Researcher: The target is Protein GrpE from Gammaproteobacteria.

Target sequence: MNEETEIKDVEMEQTEENKAPVVDADEVENVEELDAGNSIDKQQDEEVTKLKEEIVRLHAEMDNIRKRNAREFDNLRKFALDKFAKSLIPVADSLDKALEVSQKDDCQVTAEQMIEGTQMTQKVFLKVLKDNGVEVINPVNEKFNPEFHEAMTQVPNPDLKPNTIVDVFQKGYILNGRLVRPAMVVVSK

Starting minibinder sequence: GKKKKKKKIKIITTIIIKIAELLAFLREALENGGDKEIVKEIIQNLQDALDDLLEFLEELKEED

The predicted pose of the binder on its target:
Amino acid sequence: MNEETEIKDVEMEQTEENKAPVVDADEVENVEELDAGNSIDKQQDEEVTKLKEEIVRLHAEMDNIRKRNAREFDNLRKFALDKFAKSLIPVADSLDKALEVSQKDDCQVTAEQMIEGTQMTQKVFLKVLKDNGVEVINPVNEKFNPEFHEAMTQVPNPDLKPNTIVDVFQKGYILNGRLVRPAMVVVSK
Amino acid sequence: GKKKKKKKIKIITTIIIKIAELLAFLREALENGGDKEIVKEIIQNLQDALDDLLEFLEELKEED
């Protein structure tokens, strides 16, 4: 069976008018004879009225909860975006400094110091990514996994088991468990 | 809607990956002699990408 058609069927089966009619208490057609003056009938009418009022109250409360939850979710989203952006400021500062240093004629900063500064900037940036759900796939010496890796080519390597990743040509990325880009790798045969 | 949010996430991840790759390229260029014009161009591309990301994040925050 094709599972992708179930969404259509489920939503069509939920076409009963229970949302709007329940709120409006519009079942008057079938209850016009309830005013018999009998004590039991009058007590049942009071219970029905009480239940209808309770249903209306519960729907209003549900709507208030939905509105509050939507506002709280939006606030959390904005807070997370703001935190992510602020975490990137040190990376921006490091780049400003690197450009400034690279343009000086009498620079006393060695190439090794610039390489170390770049490595530190990479480390900071990757940590920001990881803290925000982005993971890097760099699977050197791991077993090839077609779920996360894409083999560019195969090379003989007698020191490694077949289907072992020899080199990573292009790193892969995962966002919150979803593959964004597979790692492009060279595997042993 | 949901389609619009999925597009925005894809844009963010594309910029993030570009920044990561440019940082690696900067490190490699420095290790291979550190040509000043090449290093300057890579740093400027990094700054542009980071500015684009920060501007896009601010735009997302102000939506809705």

Modeller: All structures and outcomes here are computed predictions, with nothing measured in a lab.

Researcher: The first trial changes binder Lys5 to Met and Leu54 to Phe. Lys5 has no stable target contact, while Leu54, in helix 2, rests on target Ala85 and Leu88. What happens?

Modeller: Predicted binding is improved, and this becomes the running best. Phe54 keeps those partners and adds target Ile89, so the ring may cover this hydrophobic patch more fully. Met5 makes no lasting contact, though neither mutation is tested alone.

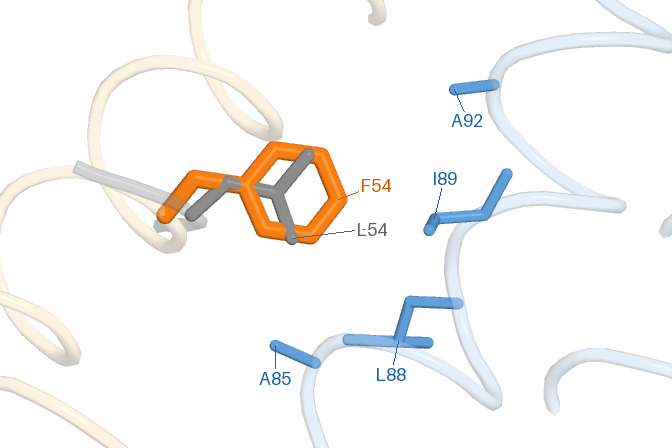
Binder Leu54 to Phe, with the old side chain gray, the new one orange, and target Ala85, Leu88, Ile89 and Ala92 blue. Only one of the repeated predictions is pictured each time, with dashes for its possible hydrogen bonds; the text follows the consensus of the predictions, so the two can differ.

Researcher: What about binder Ile16 to Asn with Leu50 to Ala? Ile16, in helix 1, touches target Phe125 and Leu129; Leu50, in helix 2, touches target Val91 and Ala92.

Modeller: Predicted binding is greatly reduced, and no reliable bound arrangement emerges. Making one side chain polar and shortening the other probably strips hydrophobic packing from both helices.

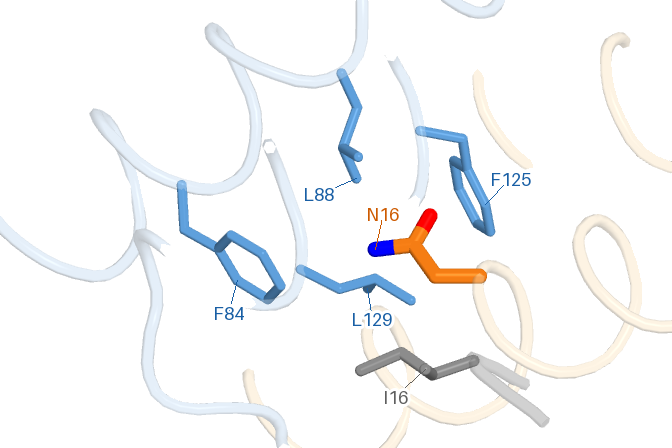
Binder Ile16 to Asn, with target Phe84, Leu88, Phe125 and Leu129.

Researcher: Next come binder Ala20 to Leu and Leu60 to Gly. Ala20 meets target Phe125. Leu60 touches target Leu81 and makes a backbone hydrogen bond to Arg77.

Modeller: The pair is predicted to diminish binding sharply. Leu20 adds target Leu126, Leu129 and Tyr173, while Gly60 keeps the hydrogen bond but loses Leu81. Leucine may fit awkwardly despite its extra contacts, or glycine may loosen the end of helix 2.

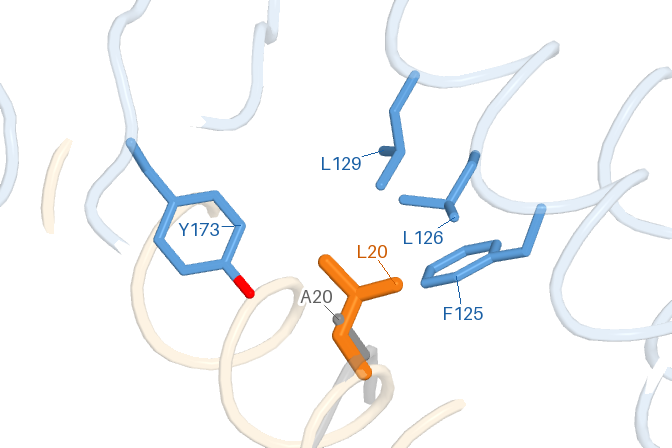
Binder Ala20 to Leu, with target Phe125, Leu126, Leu129 and Tyr173.

Researcher: And binder Lys36 to Asn with Gln47 to Tyr? In the running best, Lys36 forms a salt bridge with target Asp105, and Gln47 hydrogen-bonds to target Asp96.

Modeller: Predicted binding is much reduced, leaving the binder's placement uncertain. These acidic target residues may need their polar partners on helix 2, but the two effects cannot be separated.

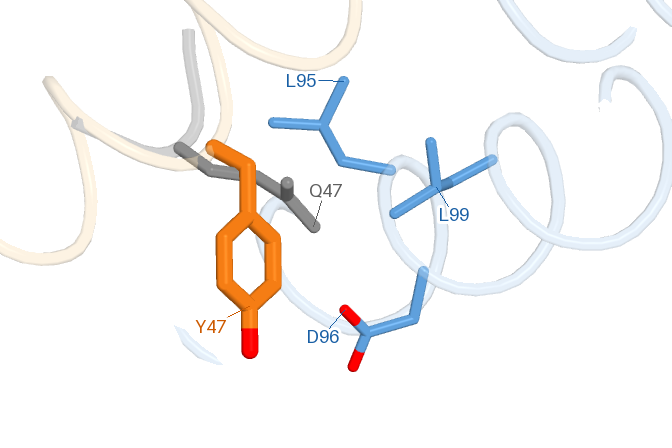
Binder Gln47 to Tyr, with target Leu95, Asp96 and Leu99.

Researcher: Binder Lys40, in helix 2, only grazes target Leu99 and Gln103. What does Lys40 to Ile do?

Modeller: It is predicted to boost binding and joins the running best. Ile40 settles against target Leu99, Ser102 and Gln103. A compact hydrophobic side chain probably suits the surface around Leu99 better than a flexible, charged one.

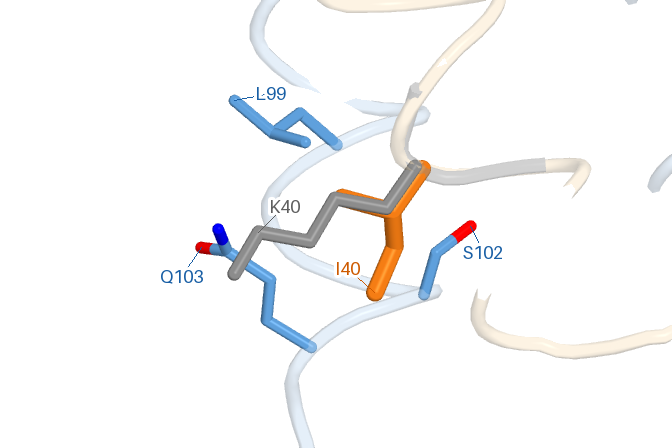
Binder Lys40 to Ile, with target Leu99, Ser102 and Gln103.

Researcher: Now take binder Glu31 to Gln and Phe54 to Arg. Glu31 lies against target Ile115, and Phe54 covers target Ala85, Leu88 and Ile89.

Modeller: Predicted binding is strongly reduced, with no dependable model of the complex. Putting a charge on the hydrophobic patch seems the likelier cause, although Gln31 could contribute.

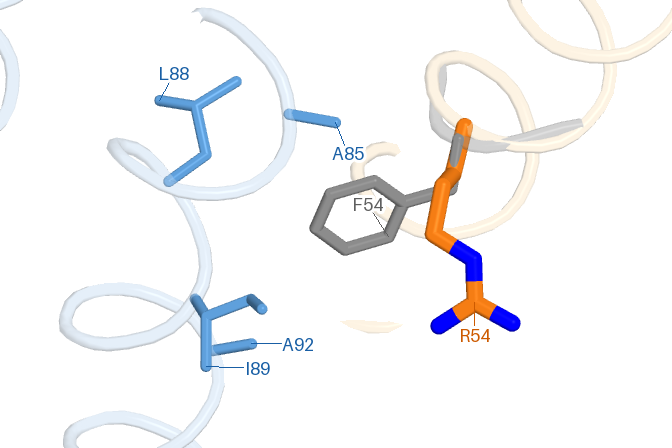
Binder Phe54 to Arg, overlaid on the earlier design's pose, with target Ala85, Leu88, Ile89 and Ala92.

Researcher: How about binder Glu21 to Ser and Leu23 to Thr, in helix 1? Glu21 forms a salt bridge with target Arg181; Leu23 sits against target Thr121, Gln122 and Phe125.

Modeller: Together they are predicted to diminish binding greatly, and the binder cannot be placed reliably. Serine lacks the charge for the bridge, and threonine offers less nonpolar surface. Either loss could matter.

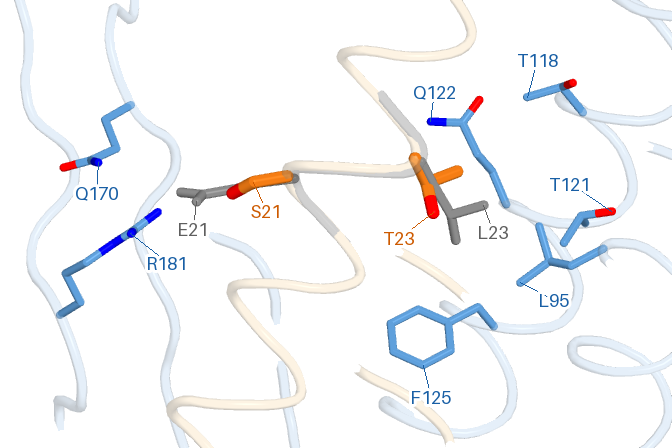
Binder Leu23 to Thr and Glu21 to Ser, overlaid on the earlier design's pose, with target Thr121, Gln122, Phe125 and Arg181.

Researcher: Another trial pairs binder Leu57 to Phe with Glu63 to Ile. Leu57, in helix 2, touches target Phe84 and Ala85. Glu63, in the tail, makes a backbone hydrogen bond to target Arg77.

Modeller: Predicted binding is essentially unchanged, so neither is kept. Phe57 adds target Leu81 and Leu88 without evident benefit. Ile63 retains the hydrogen bond, as expected for a backbone interaction.

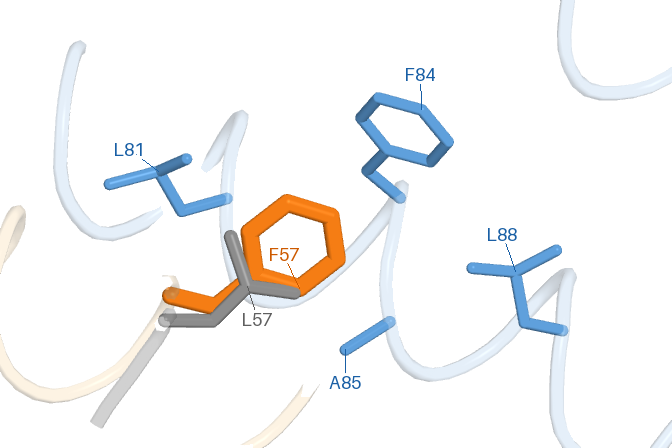
Binder Leu57 to Phe, with target Leu81, Phe84, Ala85 and Leu88.

Researcher: What if binder Leu57 to Phe comes with Ile40 to Gln instead? Leu57 meets target Phe84 and Ala85, and Ile40 meets target Leu99, Ser102 and Gln103.

Modeller: Predicted binding is reduced. Phe57 adds target Leu81. Gln40 keeps Leu99 and hydrogen-bonds to the Ser102 backbone, but loses Gln103. Since Phe57 is tolerated in the previous pairing, the loss of isoleucine's packing is the likelier explanation.

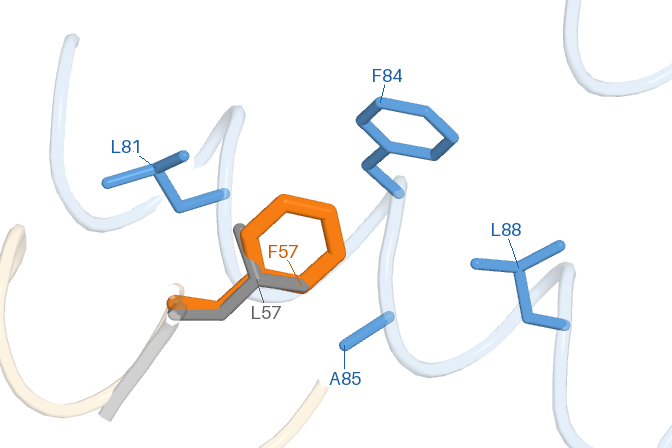
Binder Leu57 to Phe, beside target Leu81, Phe84, Ala85 and Leu88.

Researcher: Binder Leu46, midway along helix 2, contacts target Leu95. How does Leu46 to Val fare?

Modeller: This mutation alone is predicted to diminish binding severely. Val46 still reaches Leu95, but binder Leu53 loses target Leu88. Valine is shorter and less favorable in helices, which may disturb packing, though the contacts hardly explain so large an effect.

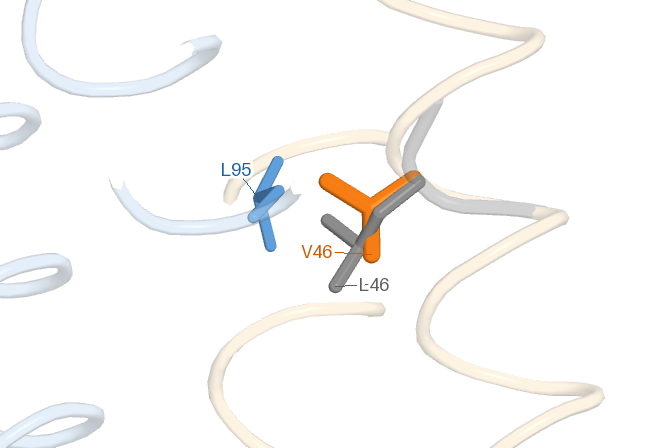
Binder Leu46 to Val, with target Leu95.

Researcher: Consider binder Leu23 to Phe and Leu30 to Phe, both in helix 1. Leu23 touches target Thr121, Gln122 and Phe125; Leu30 touches target Met114 and Ile115.

Modeller: Predicted binding is greatly reduced. Phe23 gains target Thr118, but Phe30 loses Met114, and binder Ile16 and Ala20 both lose target Phe125. The larger rings may prevent the helix from seating closely.

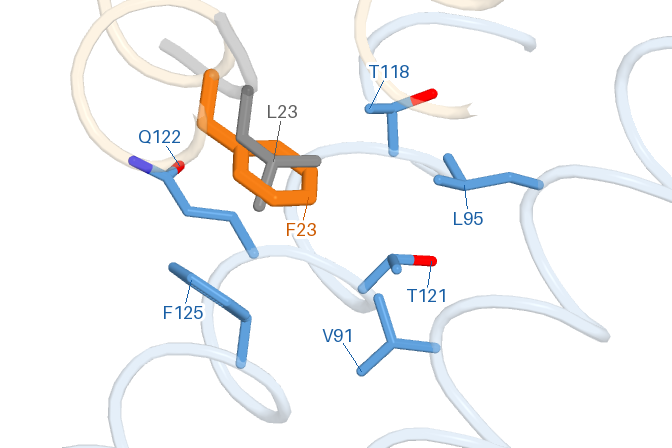
Binder Leu23 to Phe, with target Thr118, Thr121, Gln122 and Phe125.

Researcher: And binder Leu23 to His alone, at that same site on target Thr121, Gln122 and Phe125?

Modeller: Predicted binding is sharply reduced, and no trustworthy pose results. This isolates position 23, suggesting that a polar ring is a poor substitute for leucine's shape and hydrophobicity.

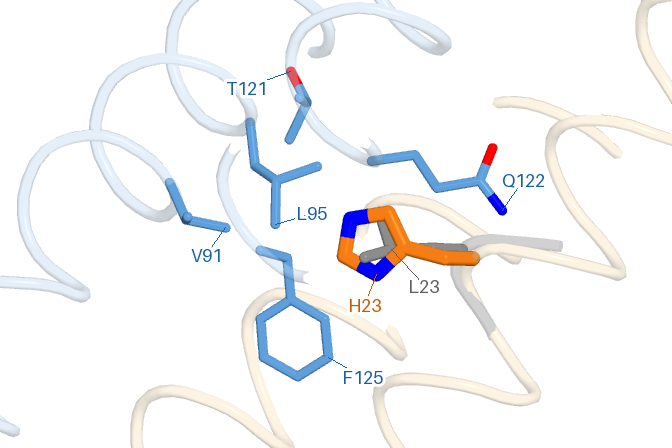
Binder Leu23 to His, with target Val91, Leu95, Thr121, Gln122 and Phe125.

Researcher: Next are binder Ile17 to Val and Lys61 to Leu. Ile17 touches target Tyr173. Lys61, late in helix 2, lies against target Lys78, Leu81 and Asp82, forming a salt bridge with Asp82.

Modeller: Predicted binding is about unchanged, and the running best stands. Both replacements keep their packing partners. The salt bridge disappears, but so does a possible repulsion between binder Glu58 and target Asp82, which may compensate.

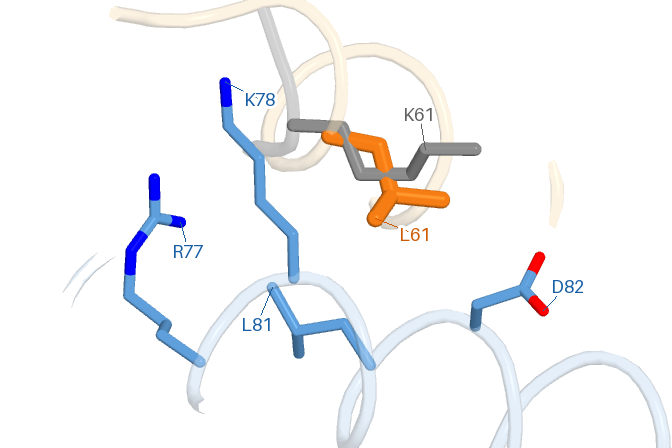
Binder Lys61 to Leu, with target Arg77, Lys78, Leu81 and Asp82.

Researcher: What follows from binder Glu21 to Tyr and Glu31 to Asp? Glu21 pairs with target Arg181, and Glu31 rests on target Ile115.

Modeller: They are predicted to diminish binding heavily, leaving the new contacts uncertain. Tyrosine removes the charge facing Arg181, while aspartate may be too short to reach Ile115. Either could be responsible.

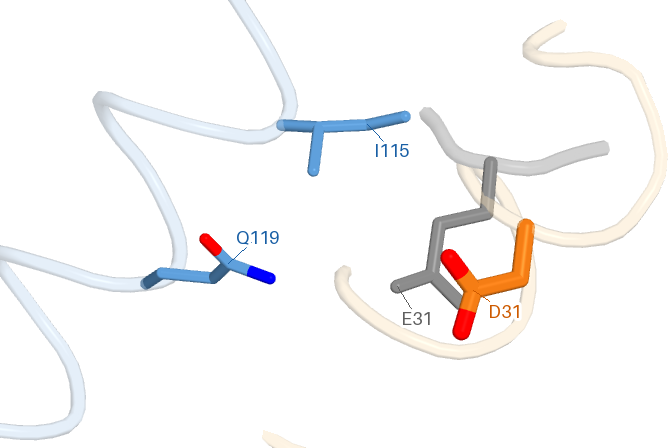
Binder Glu31 to Asp, with target Ile115 and Gln119.

Researcher: How about binder Glu21 to Leu with Leu23 to Thr? Again, Glu21 bridges to target Arg181, and Leu23 meets target Thr121, Gln122 and Phe125.

Modeller: Predicted binding is much reduced, without a convincing bound structure. As in the serine pairing, lost charge and thinner packing are plausible causes, but the shared Thr23 obscures the role of position 21.

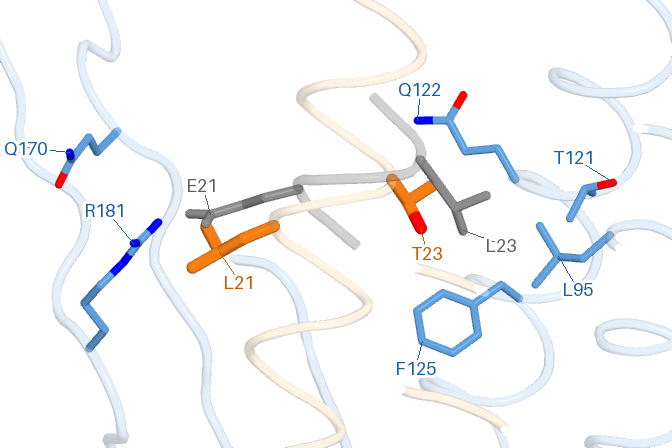
Binder Leu23 to Thr and Glu21 to Leu, with target Thr121, Gln122, Phe125 and Arg181.

Researcher: Take binder Leu23 to Arg and Leu26 to Arg. Leu23 occupies that site by target Phe125, and Leu26, a helical turn along, touches target Thr118.

Modeller: Predicted binding is severely reduced, and where the binder sits is unclear. Burying long, positively charged side chains close together is probably costly.

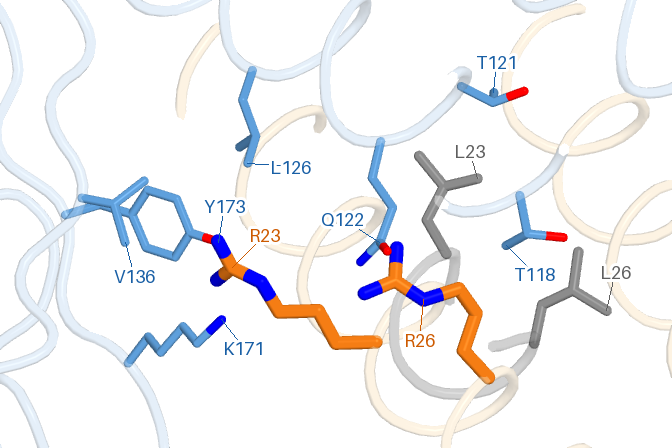
Binder Leu23 to Arg and Leu26 to Arg, overlaid on the earlier design's pose, with target residues including Thr118, Thr121 and Gln122.

Researcher: Binder Gln44, in helix 2, leans on target Leu99. What about Gln44 to Val?

Modeller: Predicted binding is reduced. Val44 only brushes Leu99, suggesting that reach matters more here than hydrophobicity alone.

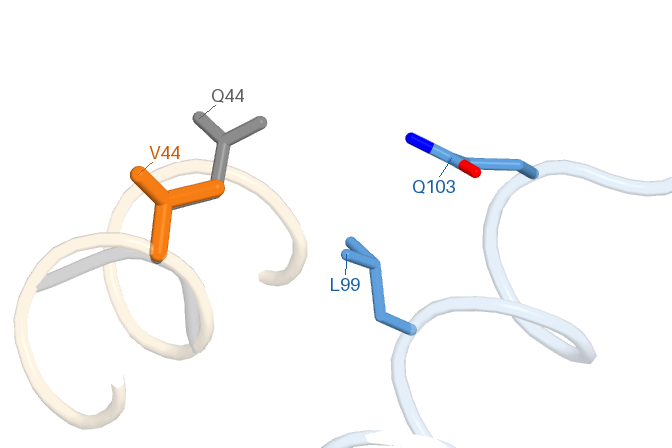
Binder Gln44 to Val, with target Leu99 and Gln103.

Researcher: And binder Thr13 to Met with Ala20 to Asn, in helix 1? Thr13 skims target Leu175 and Val180, while Ala20 contacts target Phe125.

Modeller: The pair is predicted to boost binding, and both enter the running best. Met13 nestles against target Val134, Leu175 and Val180, plausibly filling a hydrophobic patch. Asn20 keeps Phe125 and adds a hydrogen bond to target Tyr173, which leucine's side chain cannot offer. Either or both may supply the gain.

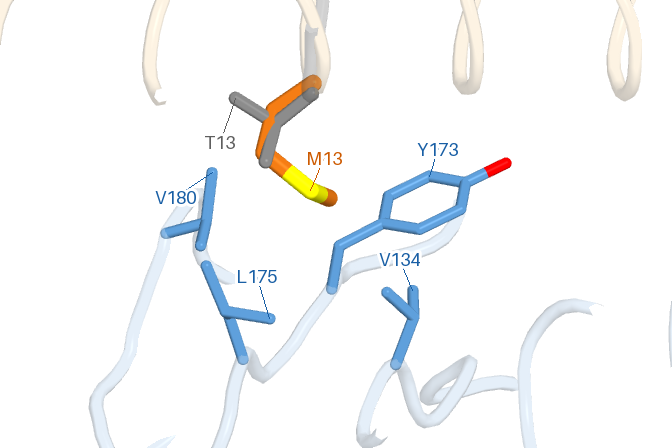
Binder Thr13 to Met, with target Val134, Tyr173, Leu175 and Val180.

Researcher: Which design is best overall?

Modeller: The one carrying Lys5 to Met, Thr13 to Met, Ala20 to Asn, Lys40 to Ile and Leu54 to Phe. Its predicted binding is greatly improved over the start, and its interface is modelled with confidence.

Final sequence: GKKKMKKKIKIIMTIIIKINELLAFLREALENGGDKEIVIEIIQNLQDALDDLFEFLEELKEED

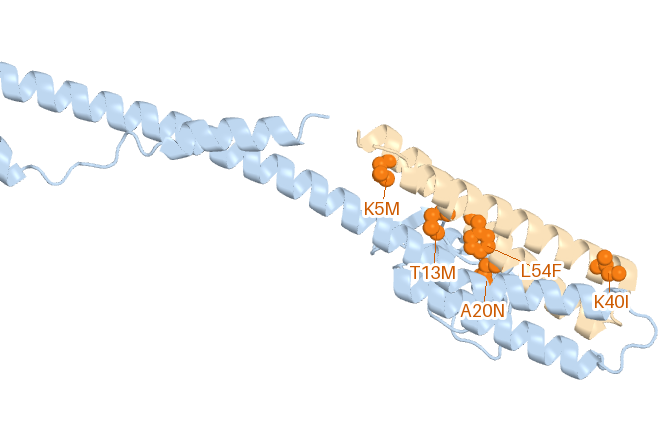
The final complex, with the target pale blue, the binder pale orange, and side chains that differ from the start as orange spheres.

Researcher: What does this target want from a binder?

Modeller: The predictions favor closely fitted hydrophobic side chains along both helices. Single mutations support binder Leu23 against target Phe125, Leu46 against target Leu95, and Ile40 and the long Gln44 against target Leu99. Paired mutations suggest, less firmly, a long nonpolar side chain at binder position 13, an aromatic ring at 54, and aliphatic ones at 16, 26, 30 and 50.

The favored design also matches polar groups: binder Asn20, Glu21, Lys36 and Gln47 meet target Tyr173, Arg181, Asp105 and Asp96, respectively, though none is tested alone. Binder positions 17, 57, 61 and 63 appear more tolerant.

The predictions argue against putting charge on the hydrophobic patches, shortening binder residues 44 or 46, replacing Leu23 with polar or bulkier residues, and adding bulk merely to gain contacts.